Interviewer: Which surface of the target does the binder cover?

Designer: A patch of a DUF3263 domain-containing protein from Nocardioides, comprising the N-terminal tail, neighbouring helices and a short loop. Every structure and binding outcome we discuss is a computed prediction, not a measurement.

Interviewer: The target sequence is: MPPTHADSGLTDVELDMLEFERAWFKYAGAKETQVHDRFGISSVRYYQQLKALIDRPEAMAADPMLVRRLLRLRERQRLHRSTGSRSSARQDH

The starting nanobody is: QVQLVESGGGLVQAGGSLRLSCAASGFTIEYSNSYWYRQAPGKEREWVAAIRGFGSSTRYADSVKGRFTISRDNAKNTVYLQMNSLKPEDTAVYYCNVVKYRNLYTADDYWGQGTQVTVSA

Predicted starting complex, target first:
């Protein structure tokens, strides 16, 4: 295995997660299917790891525009869940 | 069965070029991380180049930067190493390595059998 990318402080898989978030929509298939094919895990576990990653200063340093966008999306998701979705979990549409 | 097969090695004069190929069968290289390594006689195997499984992000060892280019063709299920401005110091067996994640911390690690590159002065 090659060494960790020294100027970012992130592992290759962590950098791959950021790059995937930047560009996943350019590829065929639902995001959940792509996550499974790319990383071998469920989307729930993927988002748990992504949440931890984007809180790290190394991730902000690597791609500040992406990380700020992801932090805003996460905060919007929390607000929807805390204010509007208490009686029904995820409604399919 | 999973298999990686390298080709394109040979004898070339210093300053010349070669293109190595690594064809995968039994799995899809799309989204897998792919690497080239080399091992000169009497030396440890050393990393040469990497291409990340998503996107086209590439990395190179300092000794080959600017001269070698790694690329991937998902339709042909093949990884390439274009080697330009070859030097006698590049003489080695070149190995393809493909890493496919099972999860964020566990991966399957596949290796080819290698292809000889010999650069004459």
């Amino acid at each position: 295995m090659p060494p960790t990318h020294a100027d970012s402080g992130l592992t290759d898989v962590e950098l791959d997660m950021l790059e995937f978030e930047r560009a996943w929509f350019k590829y065929a298939g639902a995001k959940e299917t792509q996550v499974h094919d790319r990383f071998g895990i469920s989307s729930v576990r993927y988002y748990q790891q992504l949440k931890a990653l984007i809180d790290r200063p190394e991730a902000m340093a690597a791609d500040p525009m992406l990380v700020r966008r992801l932090l805003r999306l996460r905060e919007r998701q929390r607000l929807h869940r805390s204010t509007g979705s208490r009686s029904s979990a995820r409604q399919d549409h | 069965q999973v298999q990686l097969v390298e080709s394109g090695g040979g004898l070339v004069q210093a300053g010349g070029s070669l293109r190595l190929s690594c064809a995968a069968s039994g799995f899809t290289i799309e989204y897998s991380n792919s690497y080239w390594y080399r091992q000169a006689p009497g030396k440890e195997r050393e990393w040469v180049a990497a291409i990340r499984g998503f996107g086209s992000s590439t990395r190179y060892a300092d000794s080959v930067k600017g001269r070698f280019t790694i690329s991937r063709d998902n339709a042909k299920n093949t990884v390439y190493l274009q080697m330009n401005s070859l030097k006698p110091e590049d003489t080695a067996v070149y190995y393809c390595n493909v890493v496919k994640y099972r999860n964020l911390y566990t991966a399957d690690d596949y290796w080819g059998q290698g292809t000889q590159v010999t650069v004459s002065a």

Numbering runs sequentially along each chain, not by an antibody scheme, and mutations always refer to the binder. What does Y31->N + N33->A do in CDR1?

Designer: It is expected to reduce affinity. Neither design settles into a reliable pose, so the comparison is uncertain and contacts cannot explain it. The starting design remains the current lead.

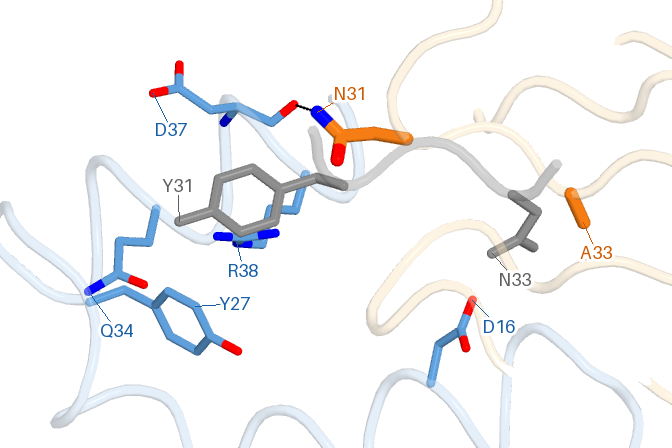
Y31->N + N33->A near target D16, D37 and R38, with old side chains gray, new ones orange and target residues blue. Each close-up shows one of several predicted models, with close polar atoms joined by dashes; the discussion ignores those that don't recur across predictions.

Interviewer: What about N103->G + Y105->I in CDR3?

Designer: This mutant is expected to enhance affinity greatly and becomes the current lead. A credible pose appears, with G103 hydrogen-bonding backbone to backbone with target F39, and I105 grazing target Q49. Glycine may let the loop approach closely, though either mutation could be responsible.

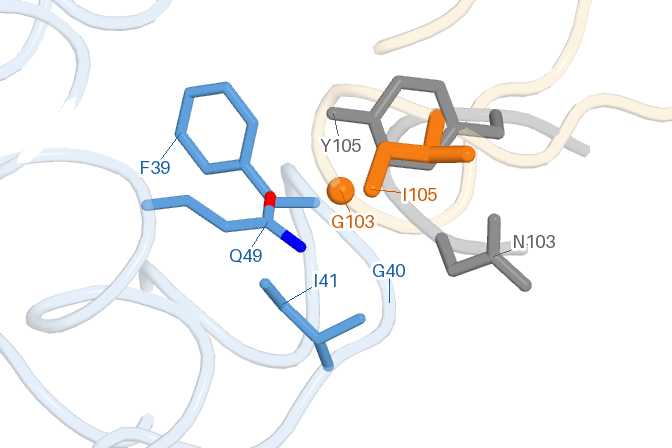
N103->G + Y105->I beside target F39, G40, I41 and Q49.

Interviewer: And N33->S + G53->N?

Designer: The pair is expected to enhance affinity, so both carry forward. Position 33 gives up its hydrogen bond to target D16. In CDR2, however, position 53 goes from brushing D16 to bonding it through the backbone, and also hydrogen-bonds to target R38. Binder E30 gains a salt bridge with R38, while binder Y35 stops packing against target D12. The new polar contacts plausibly outweigh the losses.

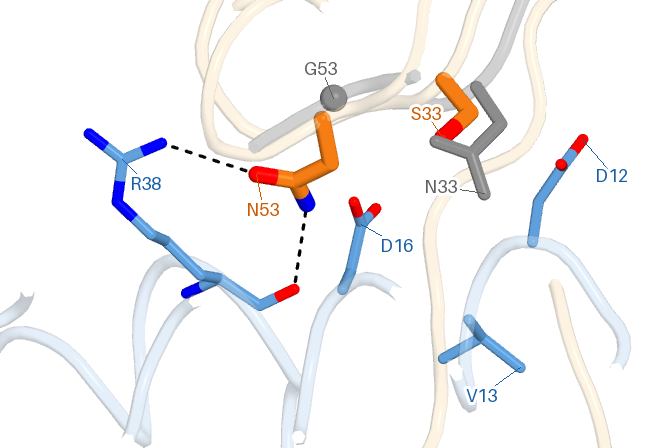
G53->N + N33->S with target D12, V13, D16 and R38.

Interviewer: How does E30->D + Y35->W + G103->Q fare?

Designer: A large reduction in affinity is expected, with no dependable pose. In the current lead, E30 pairs with target R38, Y35 hydrogen-bonds to target D12, and G103 meets target F39. A shorter acid, a lost hydroxyl or a crowded loop could each be responsible.

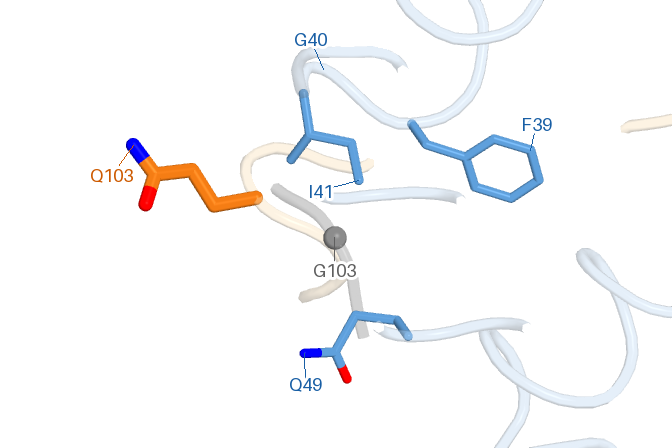
G103->Q beside target F39, G40, I41 and Q49.

Interviewer: Suppose the aromatics change, with F54->W + Y101->L?

Designer: That is expected to reduce affinity sharply, and the pose becomes uncertain. F54 normally lies against target D16, F20, R38 and their neighbours. Y101 rests on target V13 and F39 and hydrogen-bonds to D16. Tryptophan may fit poorly, and leucine cannot supply that side-chain bond.

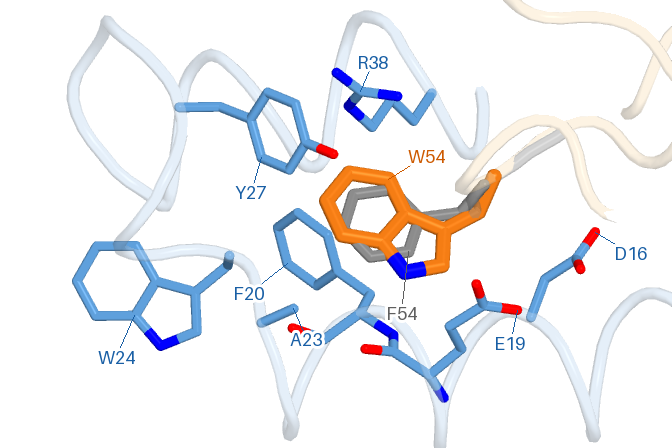
F54->W among target D16, F20, Y27 and R38.

Interviewer: What comes of E30->S + Y31->H + N53->G?

Designer: Enhanced affinity is expected, making this the current lead. H31 keeps tyrosine's packing against target D37 and R38 and adds a hydrogen bond to R38, while binder Y35 packs against target D12 again. Positions 30 and 53 lose their links to R38, which therefore seem dispensable. G53 retains the backbone bond to target D16.

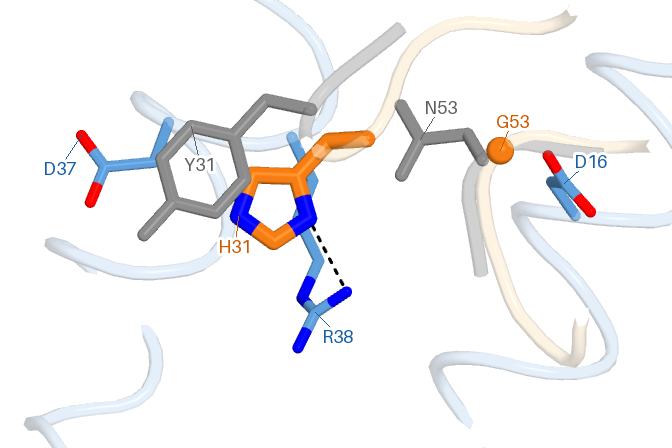
Y31->H + N53->G near target D16, D37 and R38.

Interviewer: And F54->Y + R102->P + L104->I?

Designer: Together they are expected to reduce affinity severely, leaving no trustworthy pose. R102 only skims the target's loop, but L104 nestles among target V13, E14, M17, Q49 and L53. Isoleucine's branching might disturb that fit, proline might bend CDR3, or the added hydroxyl might crowd position 54.

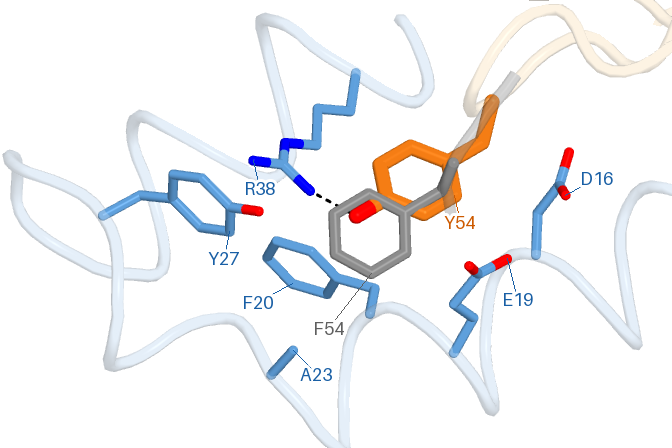
F54->Y among target D16, F20, Y27 and R38.

Interviewer: How about G53->E + L104->V?

Designer: Affinity is expected to fall steeply, and no convincing pose remains. Glutamate puts a negative charge where the G53 backbone bonds to acidic target D16. Valine is shorter than leucine and may not reach as far toward target M17 and L53.

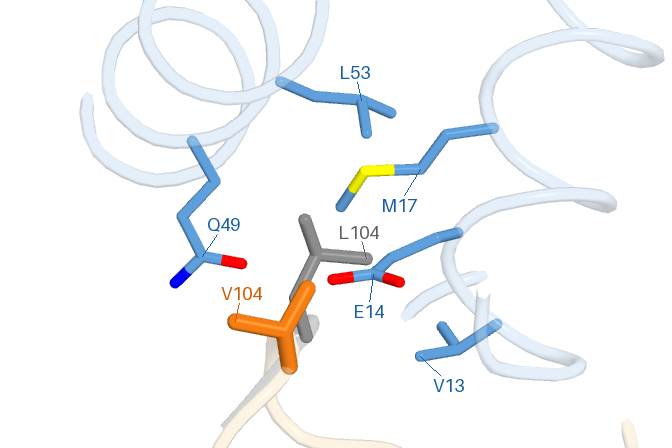
L104->V facing target V13, M17, Q49 and L53.

Interviewer: What happens with S33->K + G55->R + G103->W?

Designer: The mutant is expected to reduce affinity greatly and lacks a reliable pose. S33 lightly touches target D12 and D16, and G55 target E19, so positive charges look reasonable. But all these positions gain bulk, and tryptophan may obstruct the backbone bond to target F39.

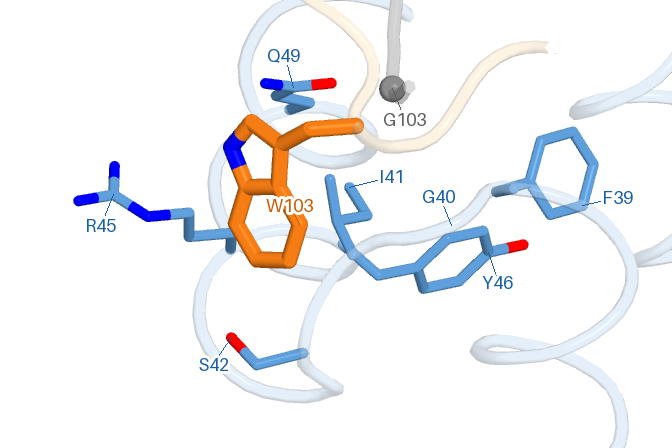
G103->W, overlaid on the earlier pose, near target F39, I41, R45 and Y46.

Interviewer: And F54->A + Y101->E?

Designer: Expect much lower affinity, with no settled pose. Alanine removes the ring that covers target F20, while glutamate replaces a hydrogen-bond donor to target D16 with a probably repulsive charge.

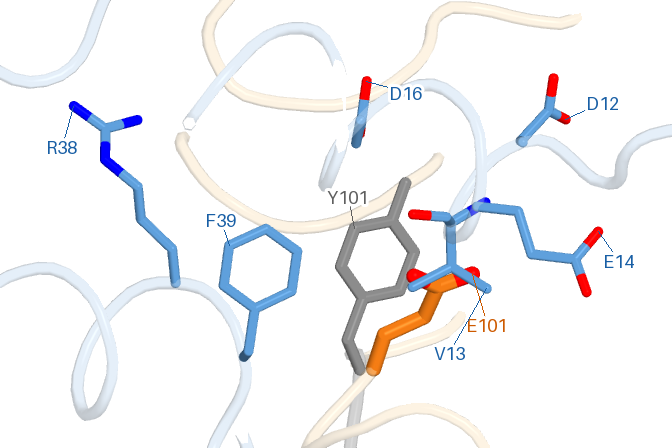
Y101->E, overlaid on the earlier pose, near target V13, D16 and F39.

Interviewer: Where does H31->Y + R102->K + I105->L leave things?

Designer: It is expected to enhance affinity and becomes the current lead. Y31 packs against target D37 and R38 without histidine's hydrogen bond, and K102 and L105 stay peripheral. Binder F54 gains contact with target F39. Meanwhile, binder F54 and R52 lose their contacts with target E19, and binder Y35 its packing against target D12. These shifts do not clearly explain the gain.

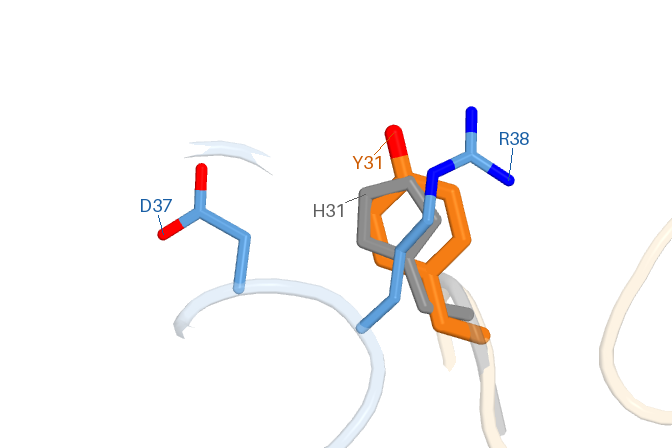
H31->Y against target D37 and R38.

Interviewer: What of R52->F + Y101->R + G103->D?

Designer: A major drop in affinity is expected, and the pose is no longer credible. R52 lies along target D12 and L15 and forms a salt bridge with target D16, which phenylalanine cannot do. The mutant also removes the Y101 ring and puts a side chain at 103, so the cause is unresolved.

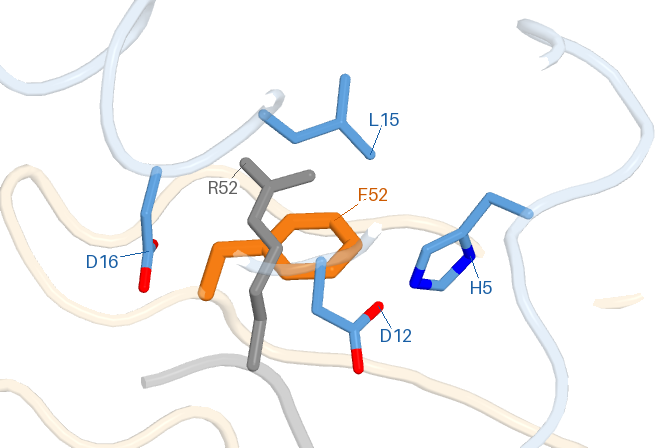
R52->F near target H5, D12, L15 and D16.

Interviewer: And Y31->F + R52->N + R59->K?

Designer: This set is expected to reduce affinity markedly, with no dependable pose. Asparagine lacks the charge for target D16. R59 bridges to target D12 and hydrogen-bonds to target H5 and the P3 backbone, a network lysine may struggle to reproduce. Phenylalanine at 31 keeps the ring, so seems a milder change.

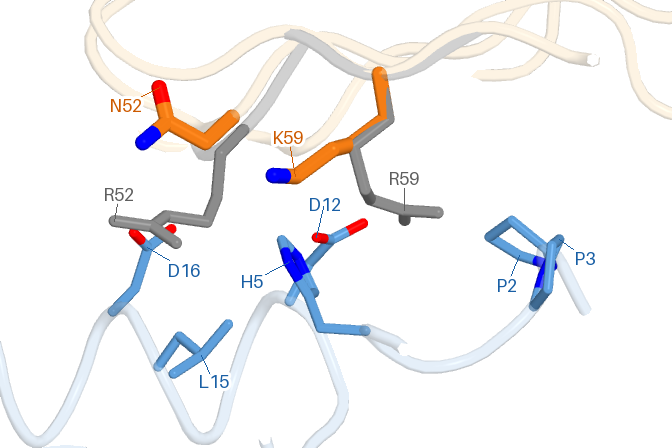
R59->K + R52->N, overlaid on the earlier pose, near target P3, H5, D12 and D16.

Interviewer: How does F54->K + Y101->V compare?

Designer: Its affinity is expected to be far lower, and its placement is uncertain. Both rings that contact target F39 disappear, along with the tyrosine hydroxyl that bonds to target D16.

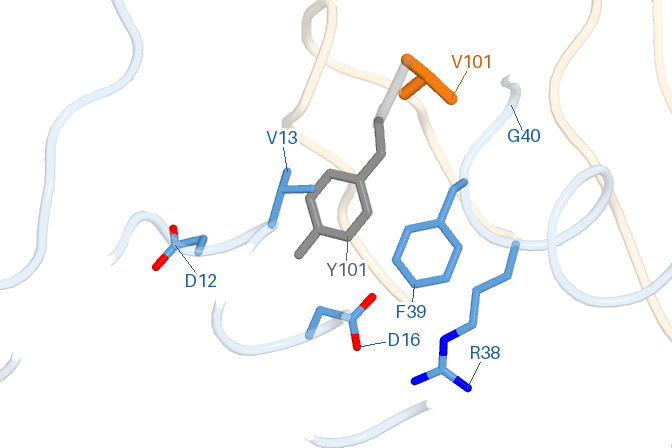
Y101->V near target V13, D16 and F39.

Interviewer: What about S33->R + R59->V + K102->Q?

Designer: It is expected to reduce affinity greatly. R33 forms new salt bridges with target D12 and D16, Q102 stays peripheral, and binder F54 gains some packing. But V59 loses hold of the target's tail and D12, and binder R52 stops packing against target D12, L15 and D16. The new bridges apparently cannot compensate.

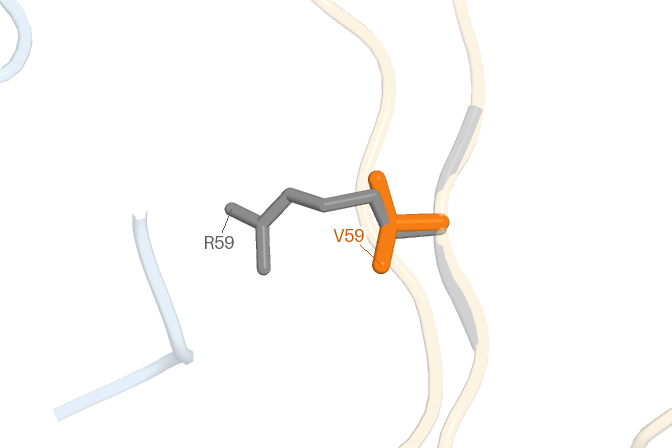
R59->V, with the old binder overlaid on the new pose and no target residue close enough to draw.

Interviewer: And Y31->K + Y35->I + F54->Y?

Designer: Here affinity is expected to fall heavily, without a reliable pose. Lysine brings a positive charge beside target R38, and isoleucine cannot make the Y35 hydrogen bond to target D12. Tyrosine at 54 again accompanies a loss, though never alone.

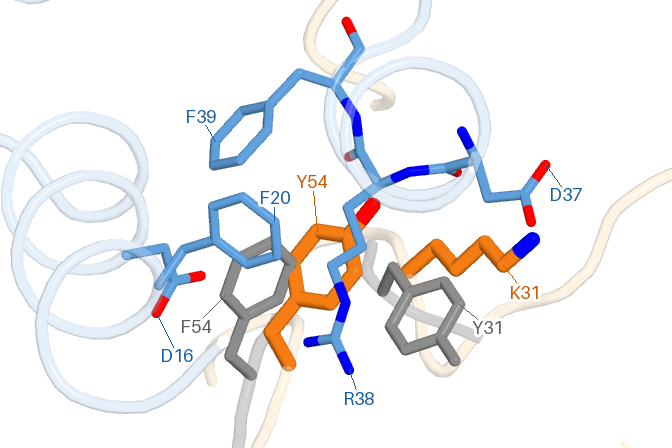
F54->Y + Y31->K, overlaid on the earlier pose, near target F20, D37, R38 and F39.

Interviewer: What does F54->K + K102->V + G103->N give?

Designer: Greatly reduced affinity is expected, again with no firm pose. K102 makes little contact, so likelier causes are the lost ring against target F20 and F39, or the return of the starting asparagine at 103.

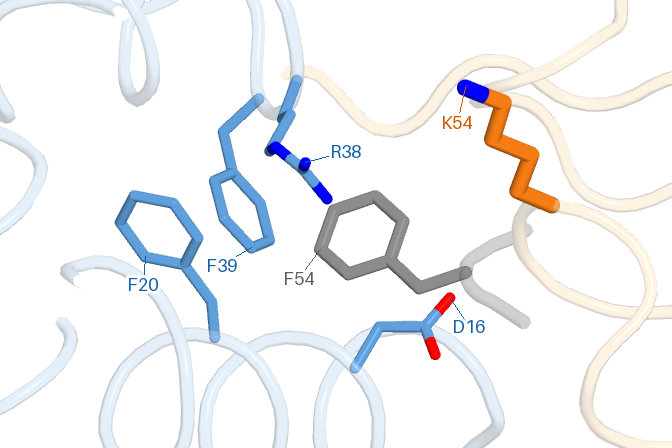
F54->K, overlaid on the earlier pose, near target D16, F20, R38 and F39.

Interviewer: And R59->L + K102->M + L105->Y?

Designer: These are expected to reduce affinity. Y105 packs more fully against target Q49, M102 stays peripheral, and binder F54 trades target F39 for E19, A23 and Y27. L59, like valine, makes no lasting contact, suggesting that the arginine network matters.

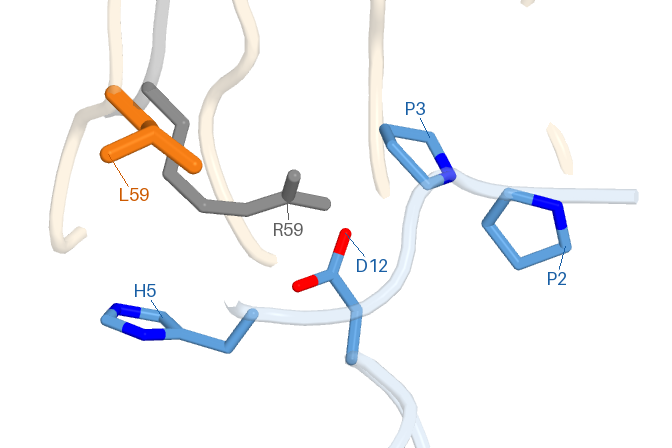
R59->L near target P2, P3, H5 and D12.

Interviewer: Which design is best overall?

Designer: The current lead, carrying E30->S + N33->S + R102->K + N103->G + Y105->L relative to the start. It has a confidently modelled interface and far higher expected affinity.

Its sequence is: QVQLVESGGGLVQAGGSLRLSCAASGFTISYSSSYWYRQAPGKEREWVAAIRGFGSSTRYADSVKGRFTISRDNAKNTVYLQMNSLKPEDTAVYYCNVVKYKGLLTADDYWGQGTQVTVSA

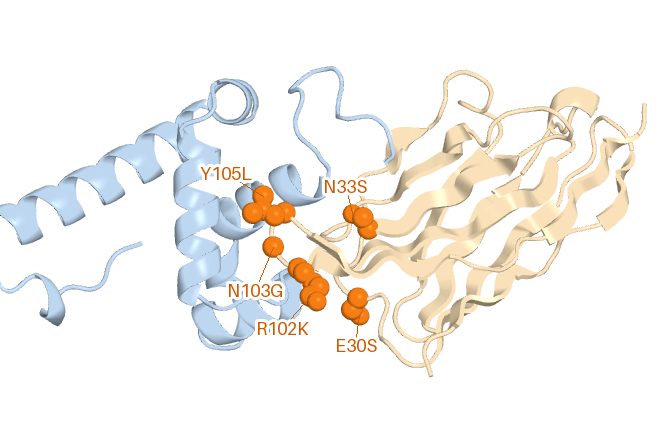
The final complex, with the target pale blue, the binder pale orange and side chains differing from the start as orange spheres.

Interviewer: So what does this target want from a binder?

Designer: The predictions favor arginines at 52 and 59 and tyrosines at 35 and 101, supplying charge and hydrogen bonds to target D12 and D16. They favor phenylalanine at 54 against target F20 and F39, leucine at 104 against target V13, M17 and L53, and glycine at 103 for a close backbone approach. Binder Y31 covers target D37 and R38, framework W47 rests on target P2 and P3, and position 53 bonds to D16 through its backbone.

They disfavor acids near target D16, side chains at 103, aliphatic replacements for R59, and swapping out F54, Y101 or L104, even for similar residues. Since mutations always come in groups, each individual preference remains an inference.